# Designing a helical minibinder for an anti-sigma F factor antagonist

A binder for this anti-sigma F factor antagonist, from unclassified Eubacteriales, faces two kinds of chemistry at once. The site is a largely helical surface where glycines, serines and aliphatic side chains lie beside a border rich in lysine and arginine. Covering it means burying nonpolar surface while leaving the polar groups with partners or access to water.

Target sequence (possibly one domain of the protein): MKLVYKCIGKNMVVKFIGEIDHHQSKTVREEIDSVIYNDNIKNIIFDFSNVDFMDSSGIGMILGRYKKVEDKDGKIFLVNVRGNLDDIFKISGLYSVAQKYNTVSEALEVV

The starting design is an 84-residue minibinder that meets the site with two helices: QIEIEINEDEDVDEIFDKIFEVIVEIQLELYKIMQKLAERIEGNPELRRKLERIMKRLLEKQEEAFQEVFRLQKEVKKAEKKQQ

All structures and binding outcomes here come from computation, and none from experiment. Each variant is made from the best design so far and compared with it. Mutations always refer to the binder.

## 1. Val24Ala

Val24Ala is predicted to bind less well than the starting design. In the first helix, valine rests against the target's Ser56 and Ile59, whereas alanine reaches only Ile59. Binder Gln73 also loses contact with target Lys67. The two missing methyl groups probably leave this patch underfilled, and valine stays.

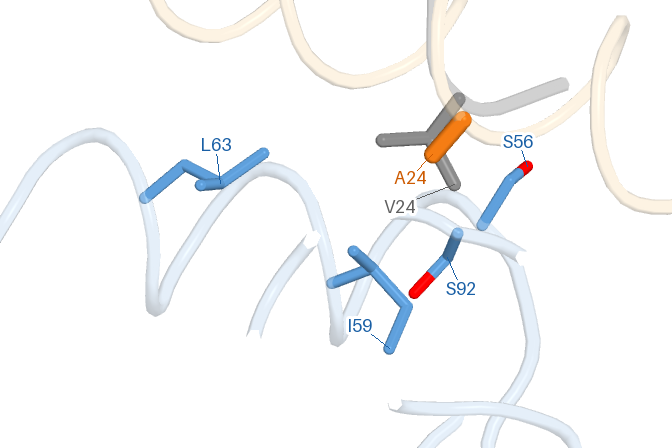
Val24Ala beside target Ser56, Ile59, Leu63 and Ser92, with the old side chain in gray, the new one in orange and target residues in blue. Dashes in these pictures mark polar contacts in a single prediction; the text goes by what most predictions agree on, which may be fewer bonds.

## 2. Val24Ala + Leu59Ala

With Val24Ala + Leu59Ala, predicted affinity decreases, and no reliable bound arrangement emerges. Binder Leu59, in the second helix, only grazes target Lys90, Ile91 and Gly93 beforehand. Val24Ala is unfavorable alone, so the result says little about the leucine. Neither mutation is kept.

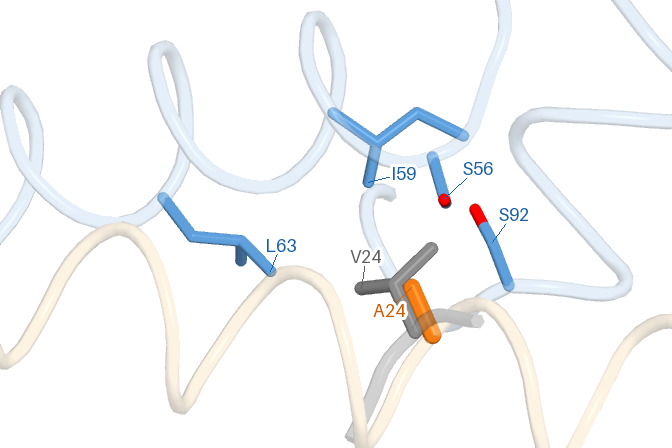
Val24Ala with target Ser56, Ile59, Leu63 and Ser92.

## 3. Gln62Asn

The Gln62Asn variant is expected to bind more tightly than the best design so far. Glutamine in the second helix merely brushes target Ile91, Ser92 and Gly93, while asparagine hydrogen-bonds to the Ser92 backbone. Being one methylene shorter apparently puts the amide at a suitable distance. Among other shifts, binder Leu28 gains contact with Ser92, and binder Glu14 pairs with target Arg29. Asn62 is carried forward.

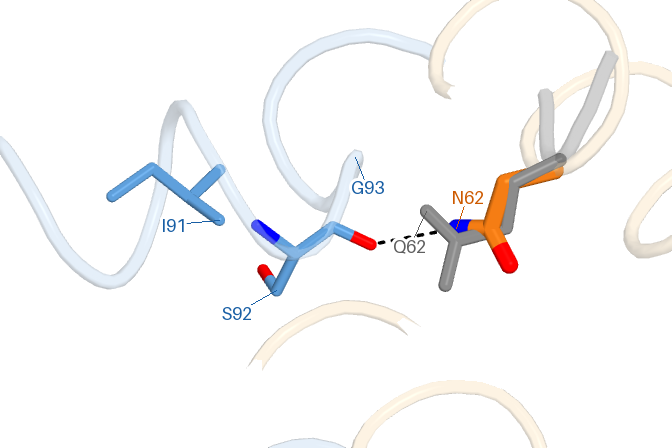
Gln62Asn with target Ile91, Ser92 and Gly93.

## 4. Val24Lys + Lys74Leu

For Val24Lys + Lys74Leu, the computed verdict is strongly unfavorable, and the binder cannot be placed with confidence. Val24 lies against target Ser56, Ile59 and Ser92, while binder Lys74 only skims target Lys67. Burying a long, charged side chain in the valine's place is a plausible cause, though the two effects cannot be separated. Both mutations are dropped.

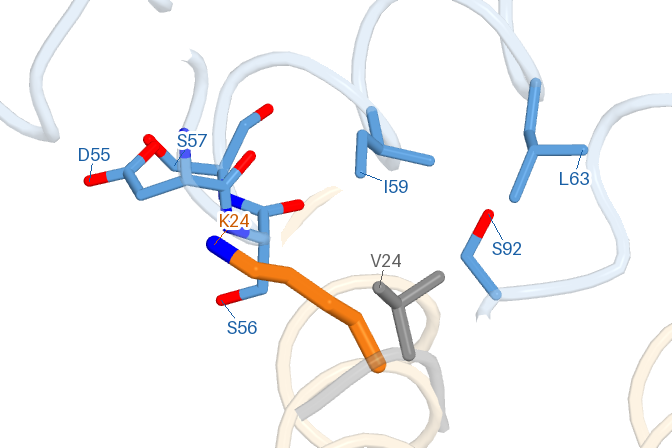
Val24Lys, laid onto the earlier design's pose, near target Ser56, Ile59, Leu63 and Ser92.

## 5. Glu14Ser + Gln67Ile

Glu14Ser + Gln67Ile lowers predicted affinity sharply and yields no dependable complex. Binder Glu14 forms salt bridges with target Lys26 and Arg29, which a short, neutral serine cannot reproduce. Binder Gln67 has only a glancing contact with target Val97. Either change could be responsible, and neither is kept.

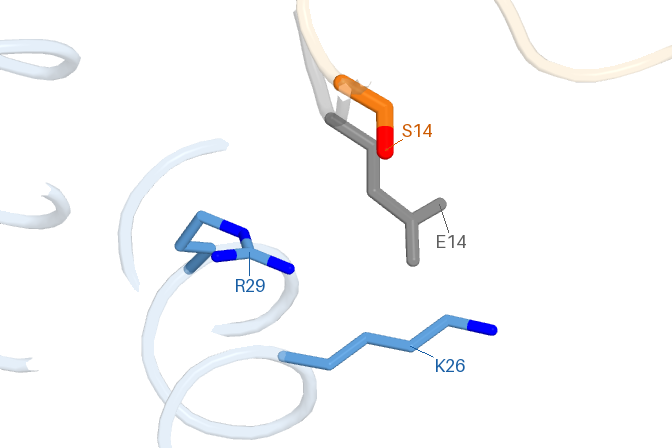
Glu14Ser with target Lys26 and Arg29.

## 6. Glu3Thr + Glu10Asp

Glu3Thr + Glu10Asp is predicted to make a better binder. Both are loop positions, with no steady hold on the target before or after. Elsewhere, binder Gln27 gains a hydrogen bond to the target's Ile91 backbone and binder Glu25 settles against target Ser56, while Val24 loses touch with target Ser92. No direct contact explains the gain. Both mutations are carried forward.

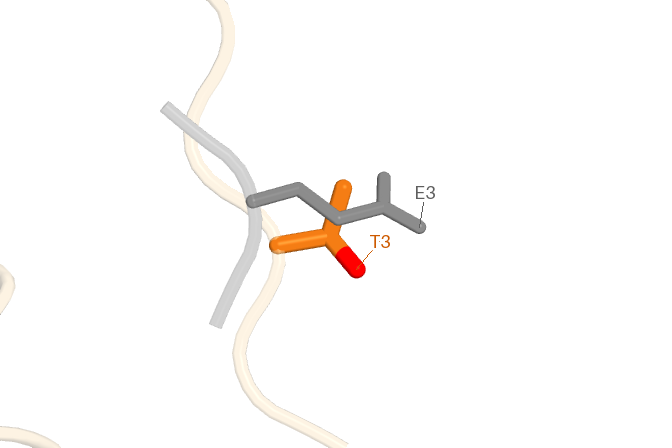
Glu3Thr, with no target residue near enough to be drawn.

## 7. Asp11Ser + Glu14Ala

Modelling places Asp11Ser + Glu14Ala far below the best design so far. The loop's Asp11 loses its salt bridge to target Arg29. Ala14 hardly reaches that arginine, where glutamate pairs with both it and target Lys26. The hydrogen bond from binder Gln27 also disappears. Removing both carboxylates probably leaves this basic patch without adequate partners, and the variant is set aside.

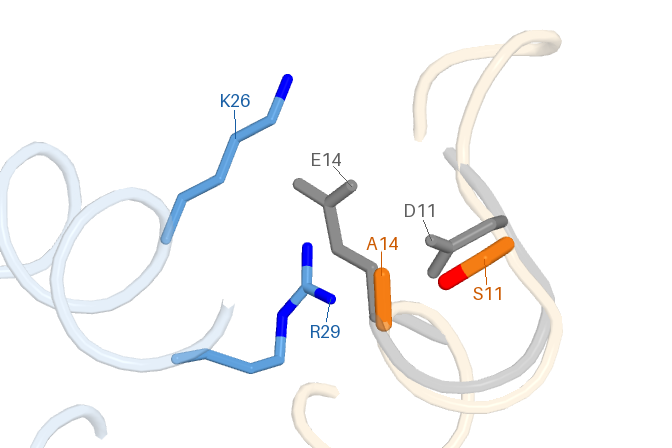
Asp11Ser and Glu14Ala with target Lys26 and Arg29.

## 8. Asp11Tyr + Leu59Glu

After Asp11Tyr + Leu59Glu, computed affinity falls steeply and the binding geometry is uncertain. Tyrosine cannot replace the salt bridge from Asp11 to target Arg29. Glutamate puts a charge where leucine lightly touches the target from Lys90 to Gly93, and might also disturb the binder's own packing. The blame cannot be divided, and neither mutation stays.

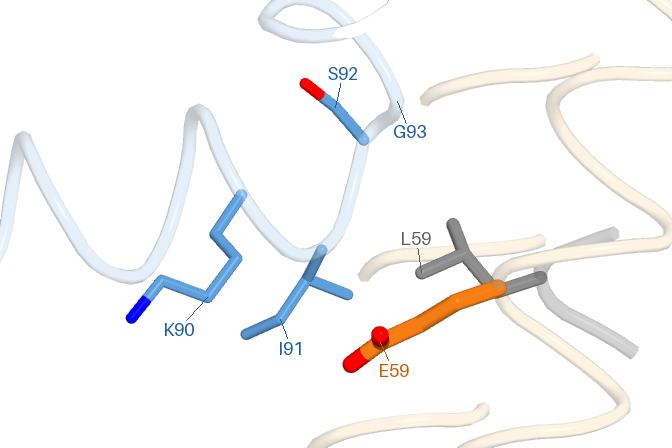
Leu59Glu with target Lys90, Ile91, Ser92 and Gly93.

## 9. Glu63Pro + Phe66Asn

The Glu63Pro + Phe66Asn variant is expected to bind less tightly. Proline keeps the glutamate's contact with target Ser96 and adds Gly93, but it tends to strain a helix. Asn66 hydrogen-bonds to the target's Ser92 backbone, yet gives up the phenyl ring's packing against target Leu63, Ser92 and Gly93. The new contacts seem not to repay these costs, so both original residues remain.

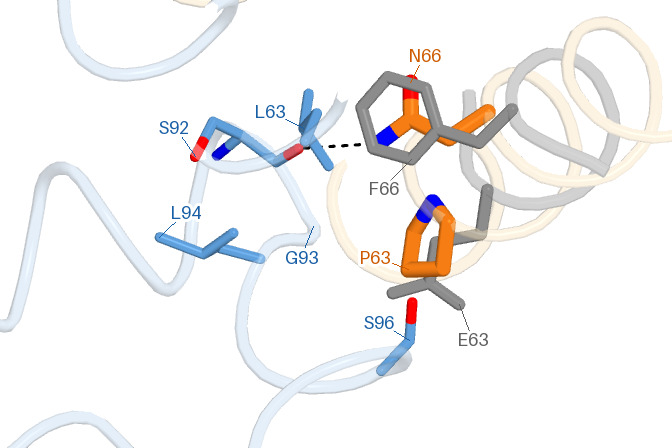
Glu63Pro and Phe66Asn with target Leu63, Ser92, Gly93 and Ser96.

## 10. Asp11Tyr + Phe70Leu

For Asp11Tyr + Phe70Leu, the prediction is strongly unfavorable, with no trustworthy placement of the binder. The acid facing target Arg29 is again removed. So is the ring of binder Phe70, which spans target Leu63, Tyr66, Lys67 and Val97. Either loss might loosen the complex, and the pair is discarded.

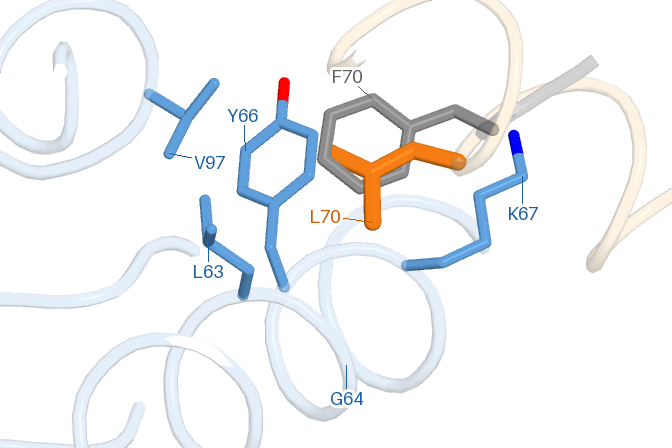
Phe70Leu, laid onto the earlier design's pose, near target Leu63, Tyr66, Lys67 and Val97.

## 11. Glu21Ala + Lys74Asp

Glu21Ala + Lys74Asp raises predicted affinity. Binder Lys74 sits against target Lys67, positive beside positive, and aspartate turns this into a salt bridge, although target Asp71 is close by. Ala21 withdraws from the glutamate's contacts with target Ser56 and Ser57, perhaps sparing a carboxylate the cost of partial burial. Binder Thr3 also gains a hydrogen bond to target His22. The charge reversal is an appealing explanation, but it is not tested alone. Both mutations are carried forward.

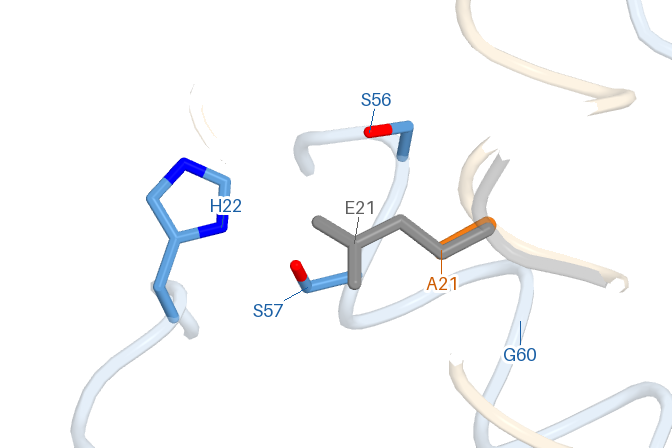
Glu21Ala with target His22, Ser56, Ser57 and Gly60.

## 12. Asp11Glu + Phe70Leu

Asp11Glu + Phe70Leu is predicted to leave a much poorer binder. Glu11 keeps the charge but loses the salt bridge to target Arg29, suggesting that geometry matters too. Leu70 still meets target Tyr66 and Lys67 but no longer reaches Val97. Hydrogen bonds from binder Thr3 and Gln27 are also lost. Even these conservative changes appear costly together, and neither is kept.

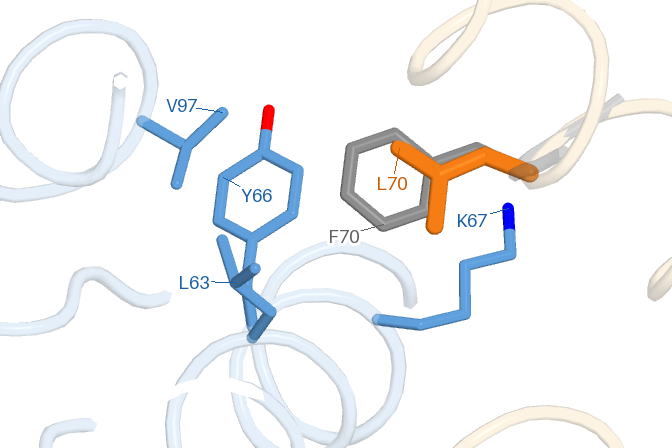
Phe70Leu with target Leu63, Tyr66, Lys67 and Val97.

## 13. Val24Gln + Glu25Ser

Modelling puts Val24Gln + Glu25Ser far below the best design so far. Gln24 retains the valine's contacts, adds target Leu63 and hydrogen-bonds to the target's Ser92 backbone. However, Ser25 loses the glutamate's hydrogen bond to target Ser56, and binder Gln27 and Leu28 lose contacts with target Ile91 and Ser92, respectively. The longer glutamine may gain its contacts at its neighbors' expense. Both mutations are dropped.

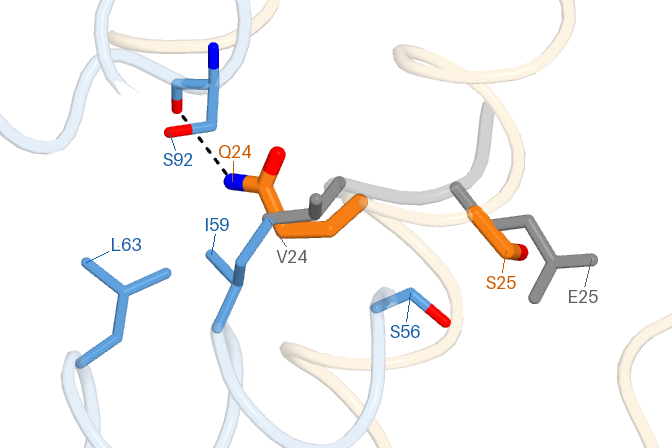
Val24Gln and Glu25Ser with target Ser56, Ile59, Leu63 and Ser92.

## 14. Thr3Ile + Ile4Phe

With Thr3Ile + Ile4Phe, predicted affinity is roughly maintained. Ile3 gives up the threonine's hydrogen bonding to target His22, and position 4 only grazes the target around Ser56 with either side chain. The loop's hold on His22 therefore seems dispensable. The best design so far is unchanged.

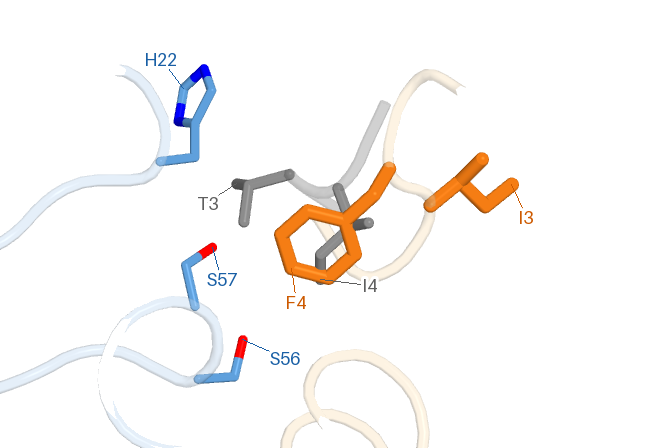
Thr3Ile and Ile4Phe with target His22, Ser56 and Ser57.

## 15. Tyr31Leu + Glu63Phe

The Tyr31Leu + Glu63Phe variant is expected to bind far less tightly. Leu31 still meets target Ile91, and Phe63 still meets target Ser96, so these contacts do not explain the drop. Elsewhere, binder Thr3 and Gln27 lose hydrogen bonds and binder Gln73 leaves target Lys67, which may reflect a shift in seating. Neither mutation is kept.

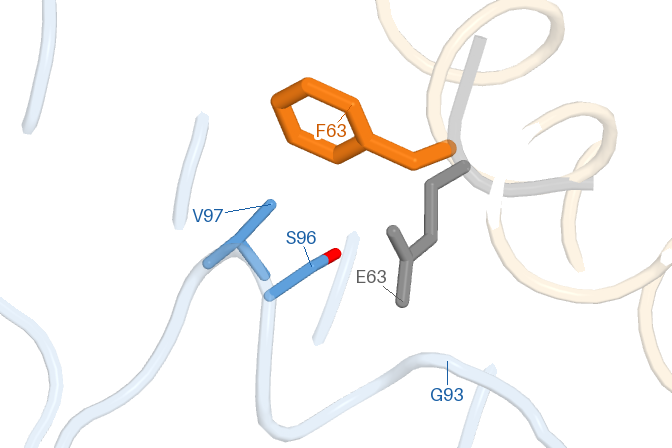
Glu63Phe with target Gly93, Ser96 and Val97.

## 16. Asp13Tyr + Ala21Met

For Asp13Tyr + Ala21Met, the computed verdict is neutral. Tyr13 trades a salt bridge with target Lys68 for packing against it, and removes a like-charge approach to target Asp33. Met21 restores contact with target Ser56 and Ser57 without adding charge. Gains and losses may cancel, and the variant is not adopted.

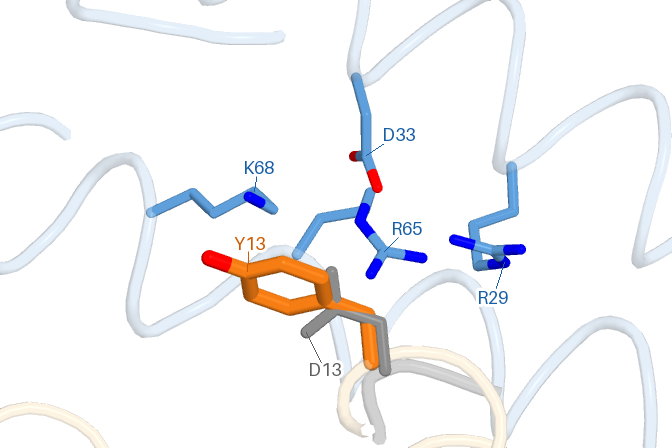
Asp13Tyr with target Arg29, Asp33, Arg65 and Lys68.

## 17. Glu14Thr + Phe20Tyr

Glu14Thr + Phe20Tyr leaves predicted affinity about the same. By now, Glu14 lies against target Lys26 and Arg29 without salt bridges, and threonine supplies a hydrogen bond to Arg29. With Asp11 present, an acid at position 14 thus seems optional. Tyr20 covers target Gly60, Leu63 and Gly64 just as phenylalanine does. Neither mutation is carried forward.

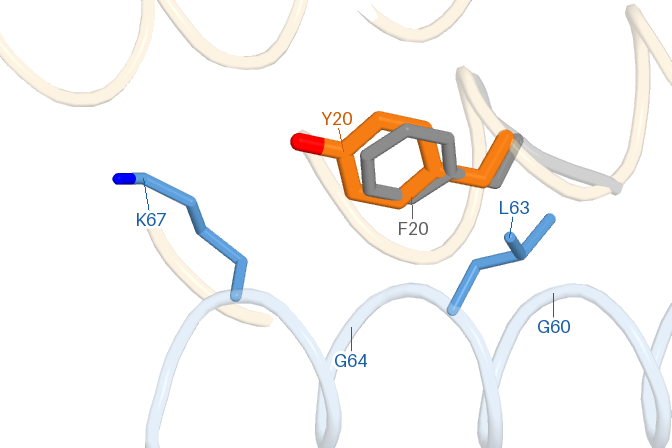
Phe20Tyr with target Gly60, Leu63, Gly64 and Lys67.

## The best design overall

Variant 11 is the overall best, carrying Glu3Thr + Glu10Asp + Glu21Ala + Gln62Asn + Lys74Asp. Its interface is modelled with confidence, and it is predicted to bind far better than the starting design.

Final sequence: QITIEINEDDDVDEIFDKIFAVIVEIQLELYKIMQKLAERIEGNPELRRKLERIMKRLLEKNEEAFQEVFRLQDEVKKAEKKQQ

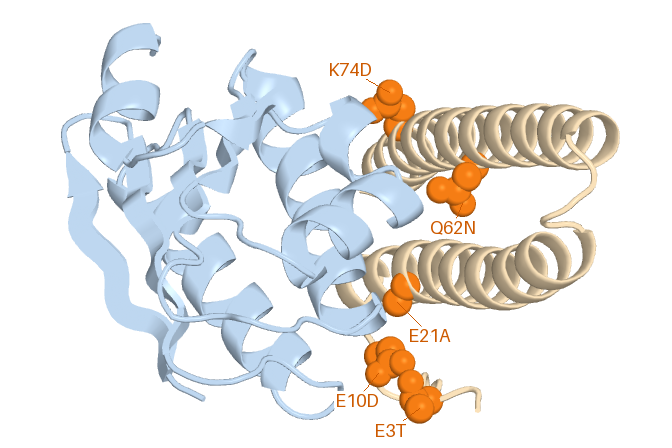
The final complex, with the target in pale blue, the binder in pale orange and the side chains that differ from the start as orange spheres.

## What this target wants from a binder

At the center, the predictions favor close nonpolar packing. Binder position 20 takes an aromatic ring over target Gly60, Leu63 and Gly64, and position 24 suits a compact, branched valine against target Ile59. Binder Leu28 and Tyr31 cover target Ile91, while Phe66 and Phe70 extend the packing across target Leu63, Tyr66 and Val97.

Around this core, the predictions favor polar groups with the right reach. Asparagine at binder position 62, meeting the target's Ser92 backbone, is the only gain traced to a single mutation. Binder Gln27 and Glu25 add hydrogen bonds to the target's Ile91 backbone and Ser56. Acids suit the basic border, with binder Asp11, Asp17 and Asp74 facing target Arg29, Arg65 and Lys67, respectively. Binder positions 3, 4, 13, 14 and 21 appear to allow some variation.

The predictions disfavor shrinking Val24. They also disfavor variants that put a long polar side chain there, replace Asp11, remove the ring at 66 or 70, or substitute Glu63, though each of those changes is tested only alongside another mutation.